The target was a ubiquitin-like domain-containing protein from Glomeraceae.

Target sequence: MTTTDNSDIISLNLRFRNSQNRNVIFMIEVSKNDLVSVIADRVRAILAPHLPVRPHNFHLQQIYPTSIQRRRMQPENMISDYFPENPDEDMIHIFVYPPLSPE

Starting nanobody, numbered sequentially along the chain: EVQLVESGGGLVQPGGSLRLSCAASGFLFFAYSMSWVRQAPGKGLEWIGRINIFGITDYNPSLKSLVTISRDNSKNTLYLQMNSLRAEDTATYYCATGSGRPGSSKRGYWGQGTTVTVSS

Folding the sequences together gives this model.
């Protein structure tokens, strides 16, 4: 019997501001050894059925560990570059922006 | 600057009810779980409960029938409703960012507290 218990899986809490200016907050599980682009792929899968236009390139902004310090996440970097450990579940970690929205 | 300011404390008779408020400023309130913790005179901190970023609450089992936590993100305000108060509920009540759970190594920001006295 083989166990696949892998400490590389982390839970990320994300916020997307919908067309009604309401915060849509959701969680994804990813391997921190994956590229940031995997997060964008998951976001597209989750949000695409609920959007009138299918954006291809969501912008991701890290707001963890504090909502004051924010930095754009580069798709070609590893998730572990931004989240080396499973972040605190008691905070939103990432803001999601469509490519055509200033927010 | 981050601020948490509790209000609504005071003297209340046994069996009474009280609603406490916690006004938040200086950070994105909606992005944080919020918690209530109390300290009775001469005693340690007692966790009351938490409301997370999804609006889901969990409570100290020994207080579950007494309390309700809610939040209004549009007003940056956390609430604690307490009912059927007893003398042993006399304490200073604090709001805090984060889970507030016992054993947590990180507490985040805390208010100065508001005092509730339950006395006939």

All structures and binding outcomes described here were predicted by computation, and none was measured.

The first design, Ile53→Tyr in the binder's CDR2, was strongly disfavored by the calculation. Ile53 had nestled against Asn13, Ile25, Met91 and Ile92 of the target, and with tyrosine the binder could not be placed reliably. This largely nonpolar patch may have had too little room for the ring.

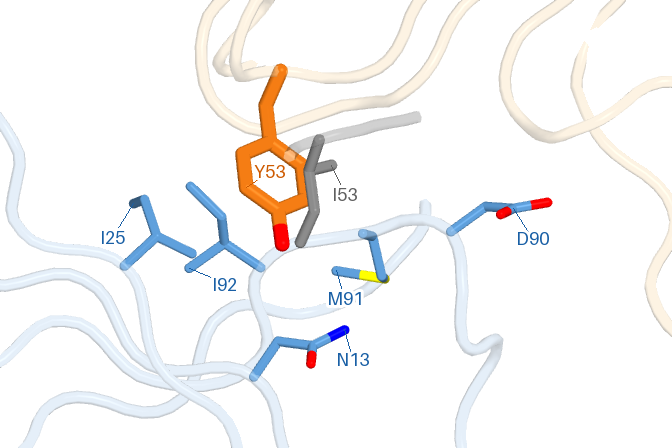
Ile53→Tyr, with the old side chain in gray, the new one in orange, and target Asn13, Ile25, Asp90, Met91 and Ile92 in blue. In every panel, a dashed line is a polar contact in that particular model; the description keeps to bonds found in a majority of the models.

Leu28→Tyr + Ala31→Ile, both in CDR1, gave higher predicted affinity than the start and became the best design so far. Tyr28 kept the leucine's contacts with target Ser67 and Phe95 and added a hydrogen bond to Arg70. Ile31 retained the alanine's packing and backbone hydrogen bond with target Ile92, while also reaching Ser67, Met91 and Phe95. Either the new polar bond or the fuller nonpolar packing could have helped, and this design did not separate them.

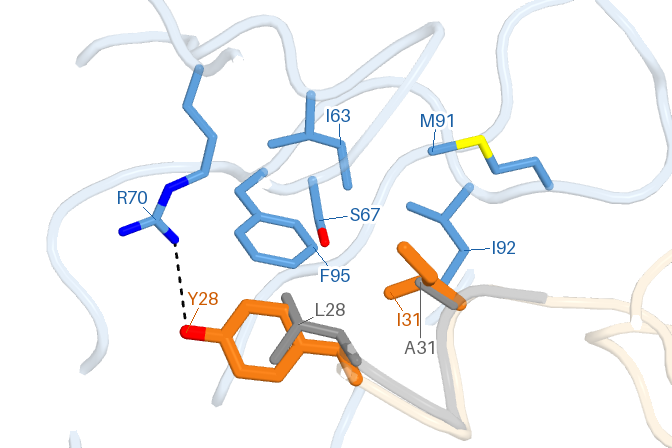
Leu28→Tyr + Ala31→Ile beside target Ser67, Arg70, Met91, Ile92 and Phe95.

Added to that design, Tyr32→Met + Ile53→Gln made a much poorer predicted binder. Tyr32 had leaned on target Met91, whereas Met32 found no lasting partner. The binder adopted a different pose, with Gln53 hydrogen-bonded to the backbone of target Met27 and the isoleucine's packing gone. A polar amide was plausibly a poor substitute for that hydrocarbon, though either swap could have caused the shift.

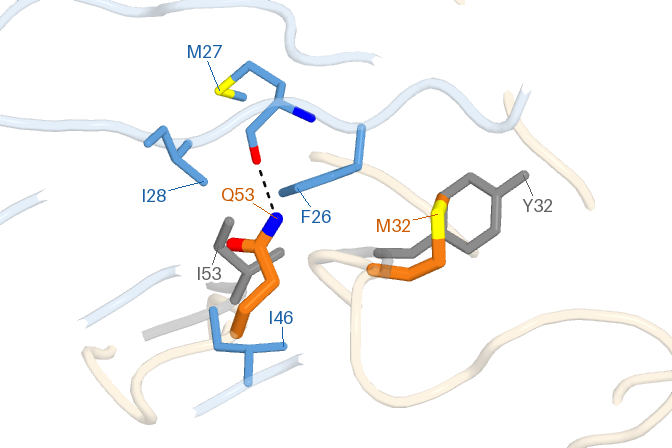
Tyr32→Met + Ile53→Gln near target Phe26, Met27, Ile28 and Ile46, with the old binder laid onto the new pose.

Ile31→Leu + Ser33→Tyr was predicted to be highly deleterious. Ile31 had sat against target Ile92 and its neighbors, and Ser33 had held target Asp90 through both backbone and side-chain hydrogen bonds. The variant had no dependable pose. A bulky ring may have crowded the serine's polar site, but the reshaping of residue 31 could also have been responsible.

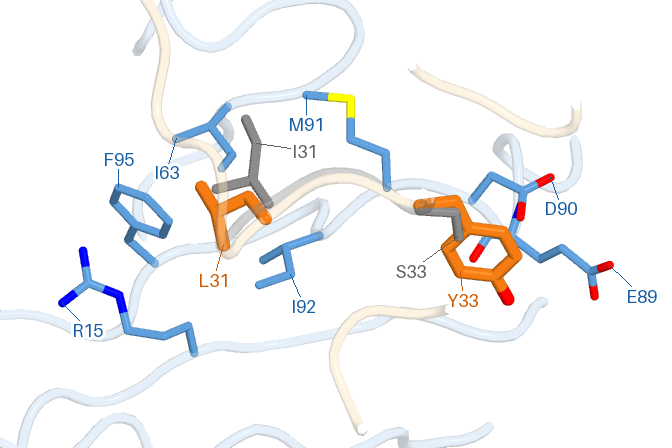
Ile31→Leu + Ser33→Tyr laid onto the earlier pose, near target Asp90, Met91, Ile92 and Phe95.

Tyr28→Trp was predicted to stabilize the complex, so the best design so far now carried Trp28 and Ile31. Tryptophan gave up the hydrogen bond to target Arg70 and packed against that residue instead, while staying on Ser67 and Phe95. A broad indole suits both an arginine and an aromatic neighbor, and its extra surface probably outweighed the lost bond.

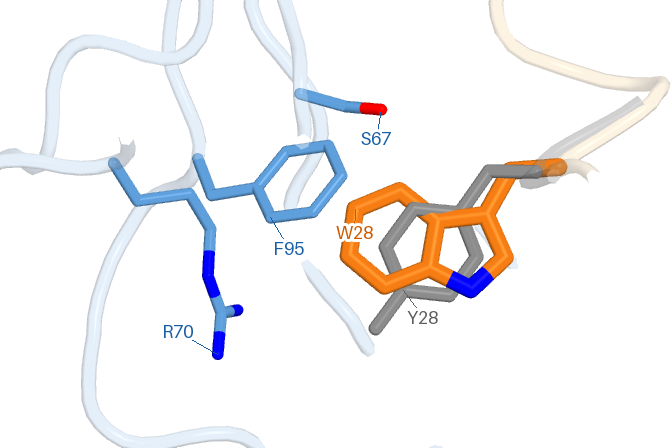
Tyr28→Trp with target Ser67, Arg70 and Phe95.

With Ile53→His, predicted affinity was far lower than for the Trp28 design. The contacts with target Asn13, Ile25, Met91 and Ile92 gave way to an uncertain docking. Histidine is smaller than tyrosine but still flat and partly polar, which suggested that the patch preferred an aliphatic shape.

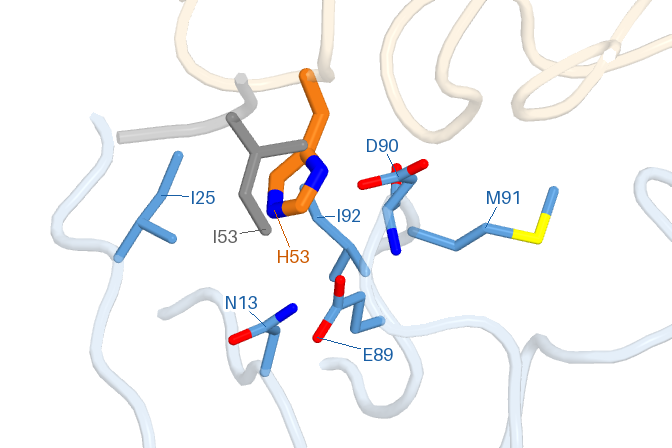
Ile53→His among target Asn13, Ile25, Met91 and Ile92.

The calculation strongly disfavored Ile31→Ala + Ile53→Pro. In the best design so far, Ile31 lay against target Ile63, Ile92 and Phe95, and Ile53 also met Ile92 within its own patch. No convincing complex emerged without them, perhaps because the swaps removed nonpolar bulk around target Ile92 from both loops at once.

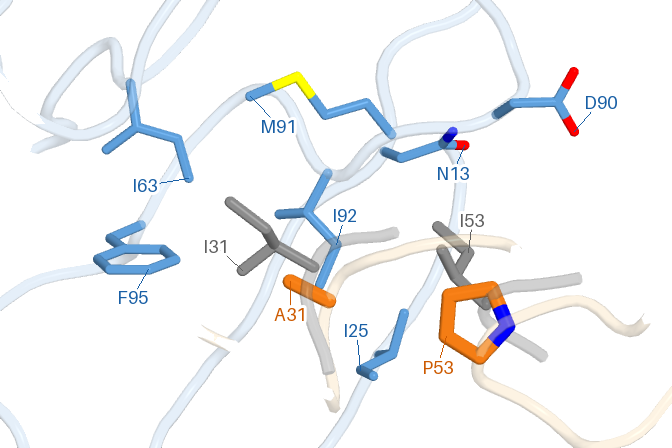
Ile31→Ala + Ile53→Pro superposed on the earlier pose, with target Ile25, Ile63, Ile92 and Phe95.

Trp28→Val + Ile31→Leu was a far poorer predicted binder. The original pair had shared target Phe95, with Trp28 extending to Ser67 and Arg70 and Ile31 to Ile63 and Ile92. Their replacements left the binder's position unresolved. Valine lacks the indole's reach and leucine branches differently from isoleucine, so either might have loosened this cluster.

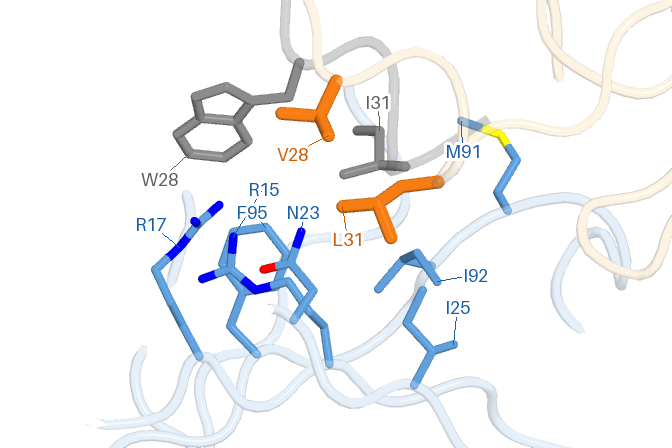
Trp28→Val + Ile31→Leu with target Arg15, Arg17, Asn23, Ile92 and Phe95.

Trp28→Phe lowered predicted affinity, plainly but not drastically. Phenylalanine still rested on target Ser67 and Phe95 but no longer met Arg70. Since tyrosine and tryptophan had each engaged that arginine, reaching it appeared to be part of this position's value.

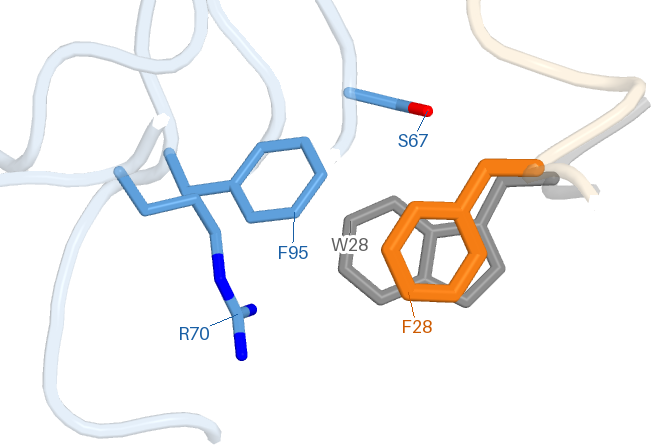
Trp28→Phe beside target Ser67, Arg70 and Phe95.

Trp28→Phe + Gly100→Ile was predicted to destabilize the complex greatly relative to the best design so far. Phe28 again kept target Ser67 and Phe95 and missed Arg70. Residue 100, in CDR3, made no persistent contact as either glycine or isoleucine, although its neighbor Ser99 gained hydrogen bonds to target Asp90. The contacts did not explain so large a loss; the loop may have needed glycine's flexibility.

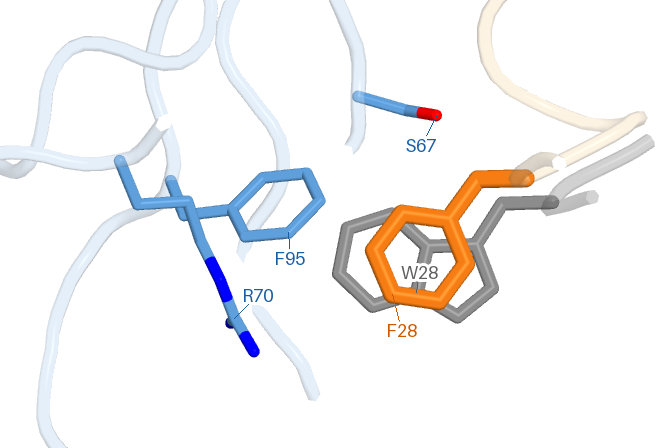
The Trp28→Phe swap, with target Ser67, Arg70 and Phe95.

For Trp28→Val + Tyr32→Arg, predicted affinity was much lower. Val28 retained target Ser67 but lost Arg70 and Phe95, and Arg32 only grazed target Asp90 and Met91, where tyrosine had packed against the methionine. Both swaps thinned the CDR1 packing, and the new positive charge formed no compensating salt bridge.

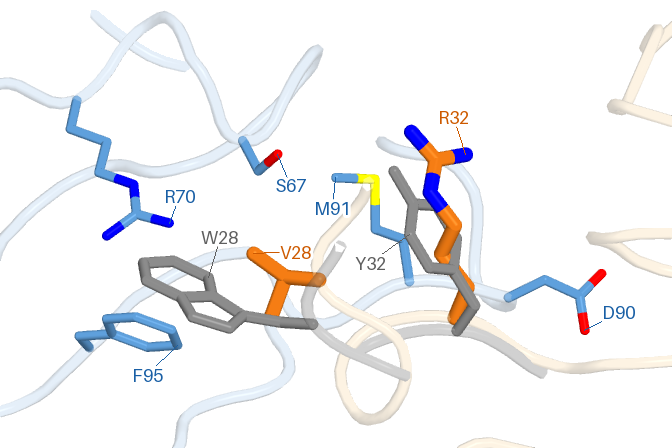
Trp28→Val + Tyr32→Arg near target Ser67, Arg70, Asp90, Met91 and Phe95.

Ile53→Pro on its own was heavily disfavored by the calculation. No reliable arrangement replaced the isoleucine's contacts with target Asn13, Ile25, Met91 and Ile92, even with Ile31 in place. Proline folds back onto its own backbone, so it probably failed to fill the site and may also have distorted CDR2.

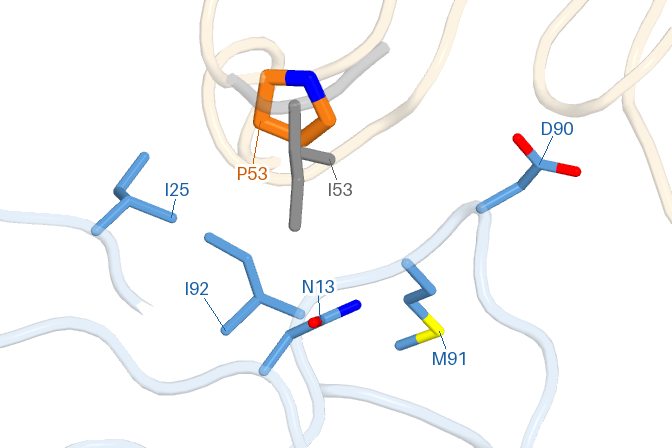
Ile53→Pro laid onto the earlier pose, among target Asn13, Ile25, Met91 and Ile92.

Arg50→Ala, in CDR2, was predicted to be severely deleterious. Arg50 had formed salt bridges with Glu89 and Asp90 on an acidic target loop, and the alanine variant had no well-defined binding mode. A methyl group supplies neither the charge nor the length for that pairing, which likely helped anchor the binder.

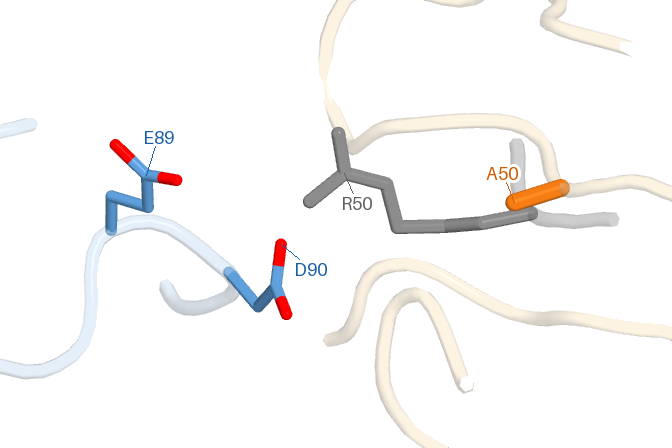
Arg50→Ala with target Glu89 and Asp90.

Ser99→Glu, in CDR3, produced a much poorer predicted binder. Serine had only brushed target Asp90, whereas glutamate put a like charge close to it. The binder's Arg50 also lost its salt bridge to target Glu89. Repulsion at the acidic loop was the likely cause, and a new contact between Trp28 and target Ile63 did not offset the loss.

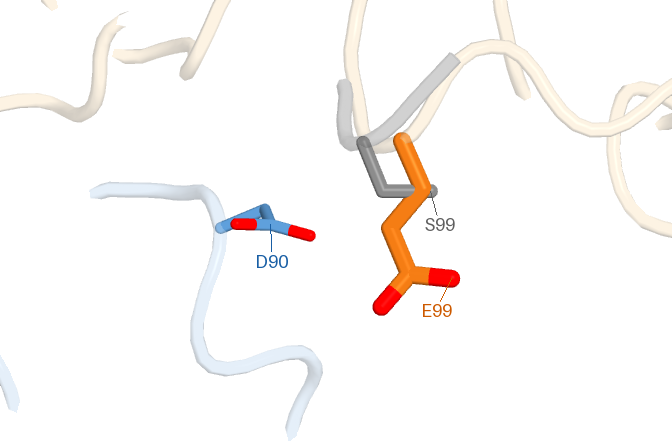
Ser99→Glu next to target Asp90.

Predicted affinity fell sharply with Ile31→Ala, which restored the starting residue. Alanine preserved the backbone hydrogen bond and packing with target Ile92 but lost Ile63 and Phe95. The binder's Trp28 meanwhile traded target Arg70 for Ile63 and Ile68. This isolated the contribution of the Ile31 side chain, which seemed to fill a nonpolar space and perhaps also to position the tryptophan.

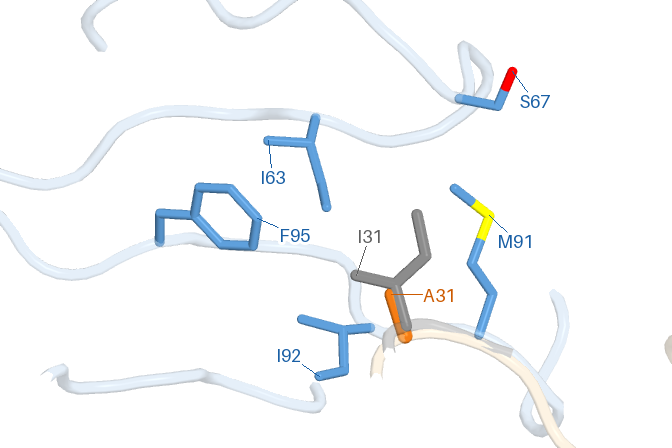
Ile31→Ala among target Ile63, Ser67, Met91, Ile92 and Phe95.

Ser99→Tyr was predicted to destabilize the complex substantially. In place of the serine's glancing contact, tyrosine lay against target Asp90 and hydrogen-bonded to Glu89, and the binder's Trp28 and Ser33 gained contacts too. However, Phe30 lost target Asn23, Ile31 lost target Ile63, and Tyr32 lost target Met91. Accommodating the ring apparently cost more in CDR1 packing than it returned.

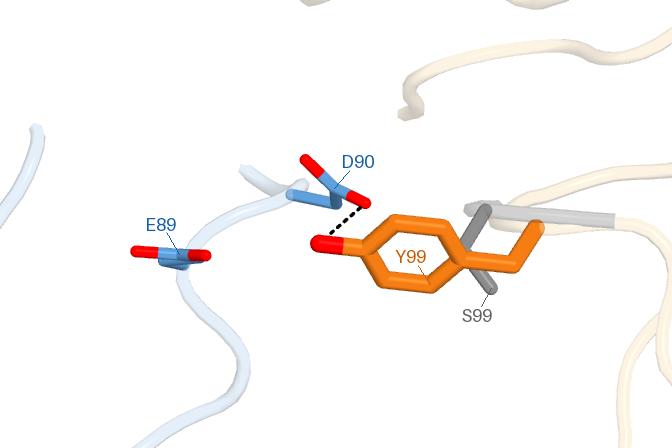
Ser99→Tyr beside target Glu89 and Asp90.

Ile53→Val + Ser99→Asp was disfavored by the calculation by a wide margin. Valine, one carbon smaller, kept target Met91 and Ile92 but fell short of Asn13 and Ile25. Asp99, like serine, scarcely met target Asp90, yet the salt bridge from Arg50 to target Glu89 disappeared, as it had with Glu99. Reduced packing, added negative charge or both could have accounted for the result.

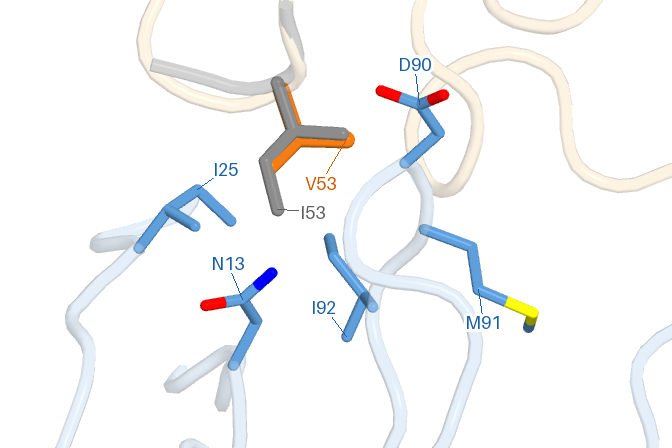
The Ile53→Val swap, with target Asn13, Ile25, Met91 and Ile92.

Ile31→Leu alone gave far lower predicted affinity. Where isoleucine had fitted against target Ile63, Ile92 and Phe95, its isomer yielded no trustworthy pose. The two have the same size and similar hydrophobicity, so the position of the branch probably mattered. This swap could have been enough to undo both earlier designs containing it, leaving the effect of Ser33→Tyr unknown.

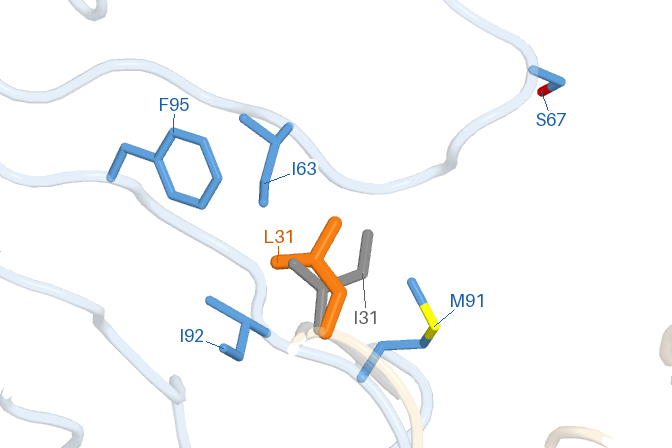
Ile31→Leu near target Ile63, Ser67, Met91, Ile92 and Phe95.

Ile53→Asn was predicted to be strongly deleterious. Without the isoleucine's hold on target Asn13, Ile25, Met91 and Ile92, the binder's placement became uncertain. A short amide would be costly to bury among mostly nonpolar residues, which may explain why Asn13 nearby was not enough to accommodate it.

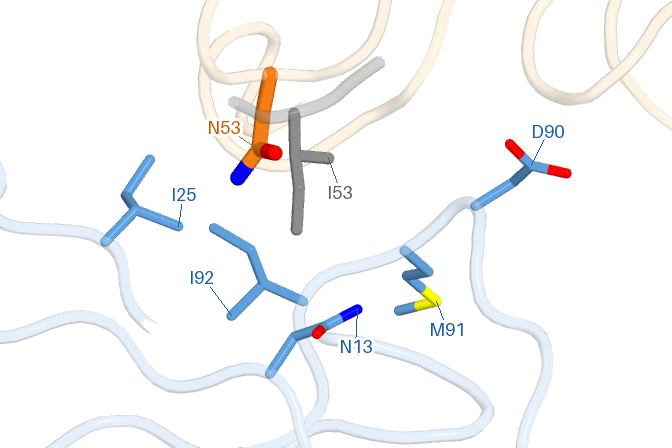
Ile53→Asn superposed on the earlier pose, with target Asn13, Ile25, Met91 and Ile92.

The best design overall differed from the start by Leu28→Trp + Ala31→Ile. It was a far better predicted binder than the starting nanobody, and its interface was modelled with confidence.

Final sequence: EVQLVESGGGLVQPGGSLRLSCAASGFWFFIYSMSWVRQAPGKGLEWIGRINIFGITDYNPSLKSLVTISRDNSKNTLYLQMNSLRAEDTATYYCATGSGRPGSSKRGYWGQGTTVTVSS

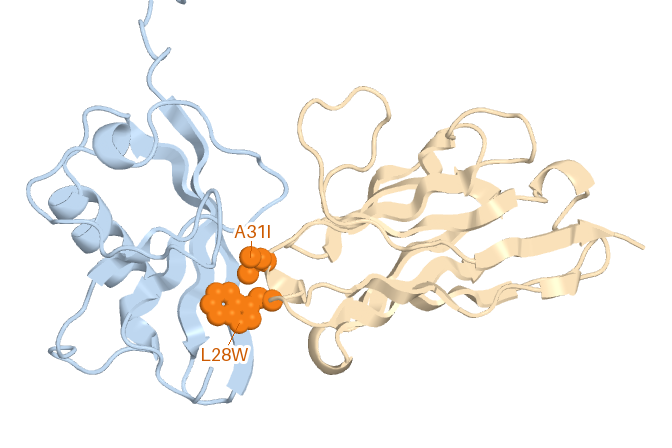
The whole final complex, with the target in pale blue, the binder in pale orange, and the changed side chains, Trp28 and Ile31, as orange spheres.

Against this target, the predictions favored a binder that used CDR1 and CDR2 to combine closely fitted nonpolar packing with a positive charge at the acidic loop. Position 28 did best with a large aromatic, tryptophan, spanning target Ser67, Arg70 and Phe95. Position 31 called for isoleucine, with its side chain against target Ile63, Ile92 and Phe95 and its backbone bonded to Ile92. Position 53 also preferred isoleucine, bridging Asn13 and Ile25 on the target's strands to Met91 and Ile92 on its loop. Arg50 supplied the charge for target Glu89 and Asp90.

Around these, Tyr32 rested on target Met91 and Ser33 hydrogen-bonded to Asp90, although neither was changed alone. Phe30 covered target Arg15, Asn23, Ile92 and Phe95, and Phe54 covered Asn13, Ile25 and Phe26; neither was varied, so their importance was inferred only from the modelled structure.

The predictions argued against smaller side chains at binder position 28, alanine or even leucine at 31, aromatic, polar or proline residues at 53, and removal of Arg50. At position 99 they favored keeping the small, neutral serine and avoiding acidic or bulky groups beside target Asp90.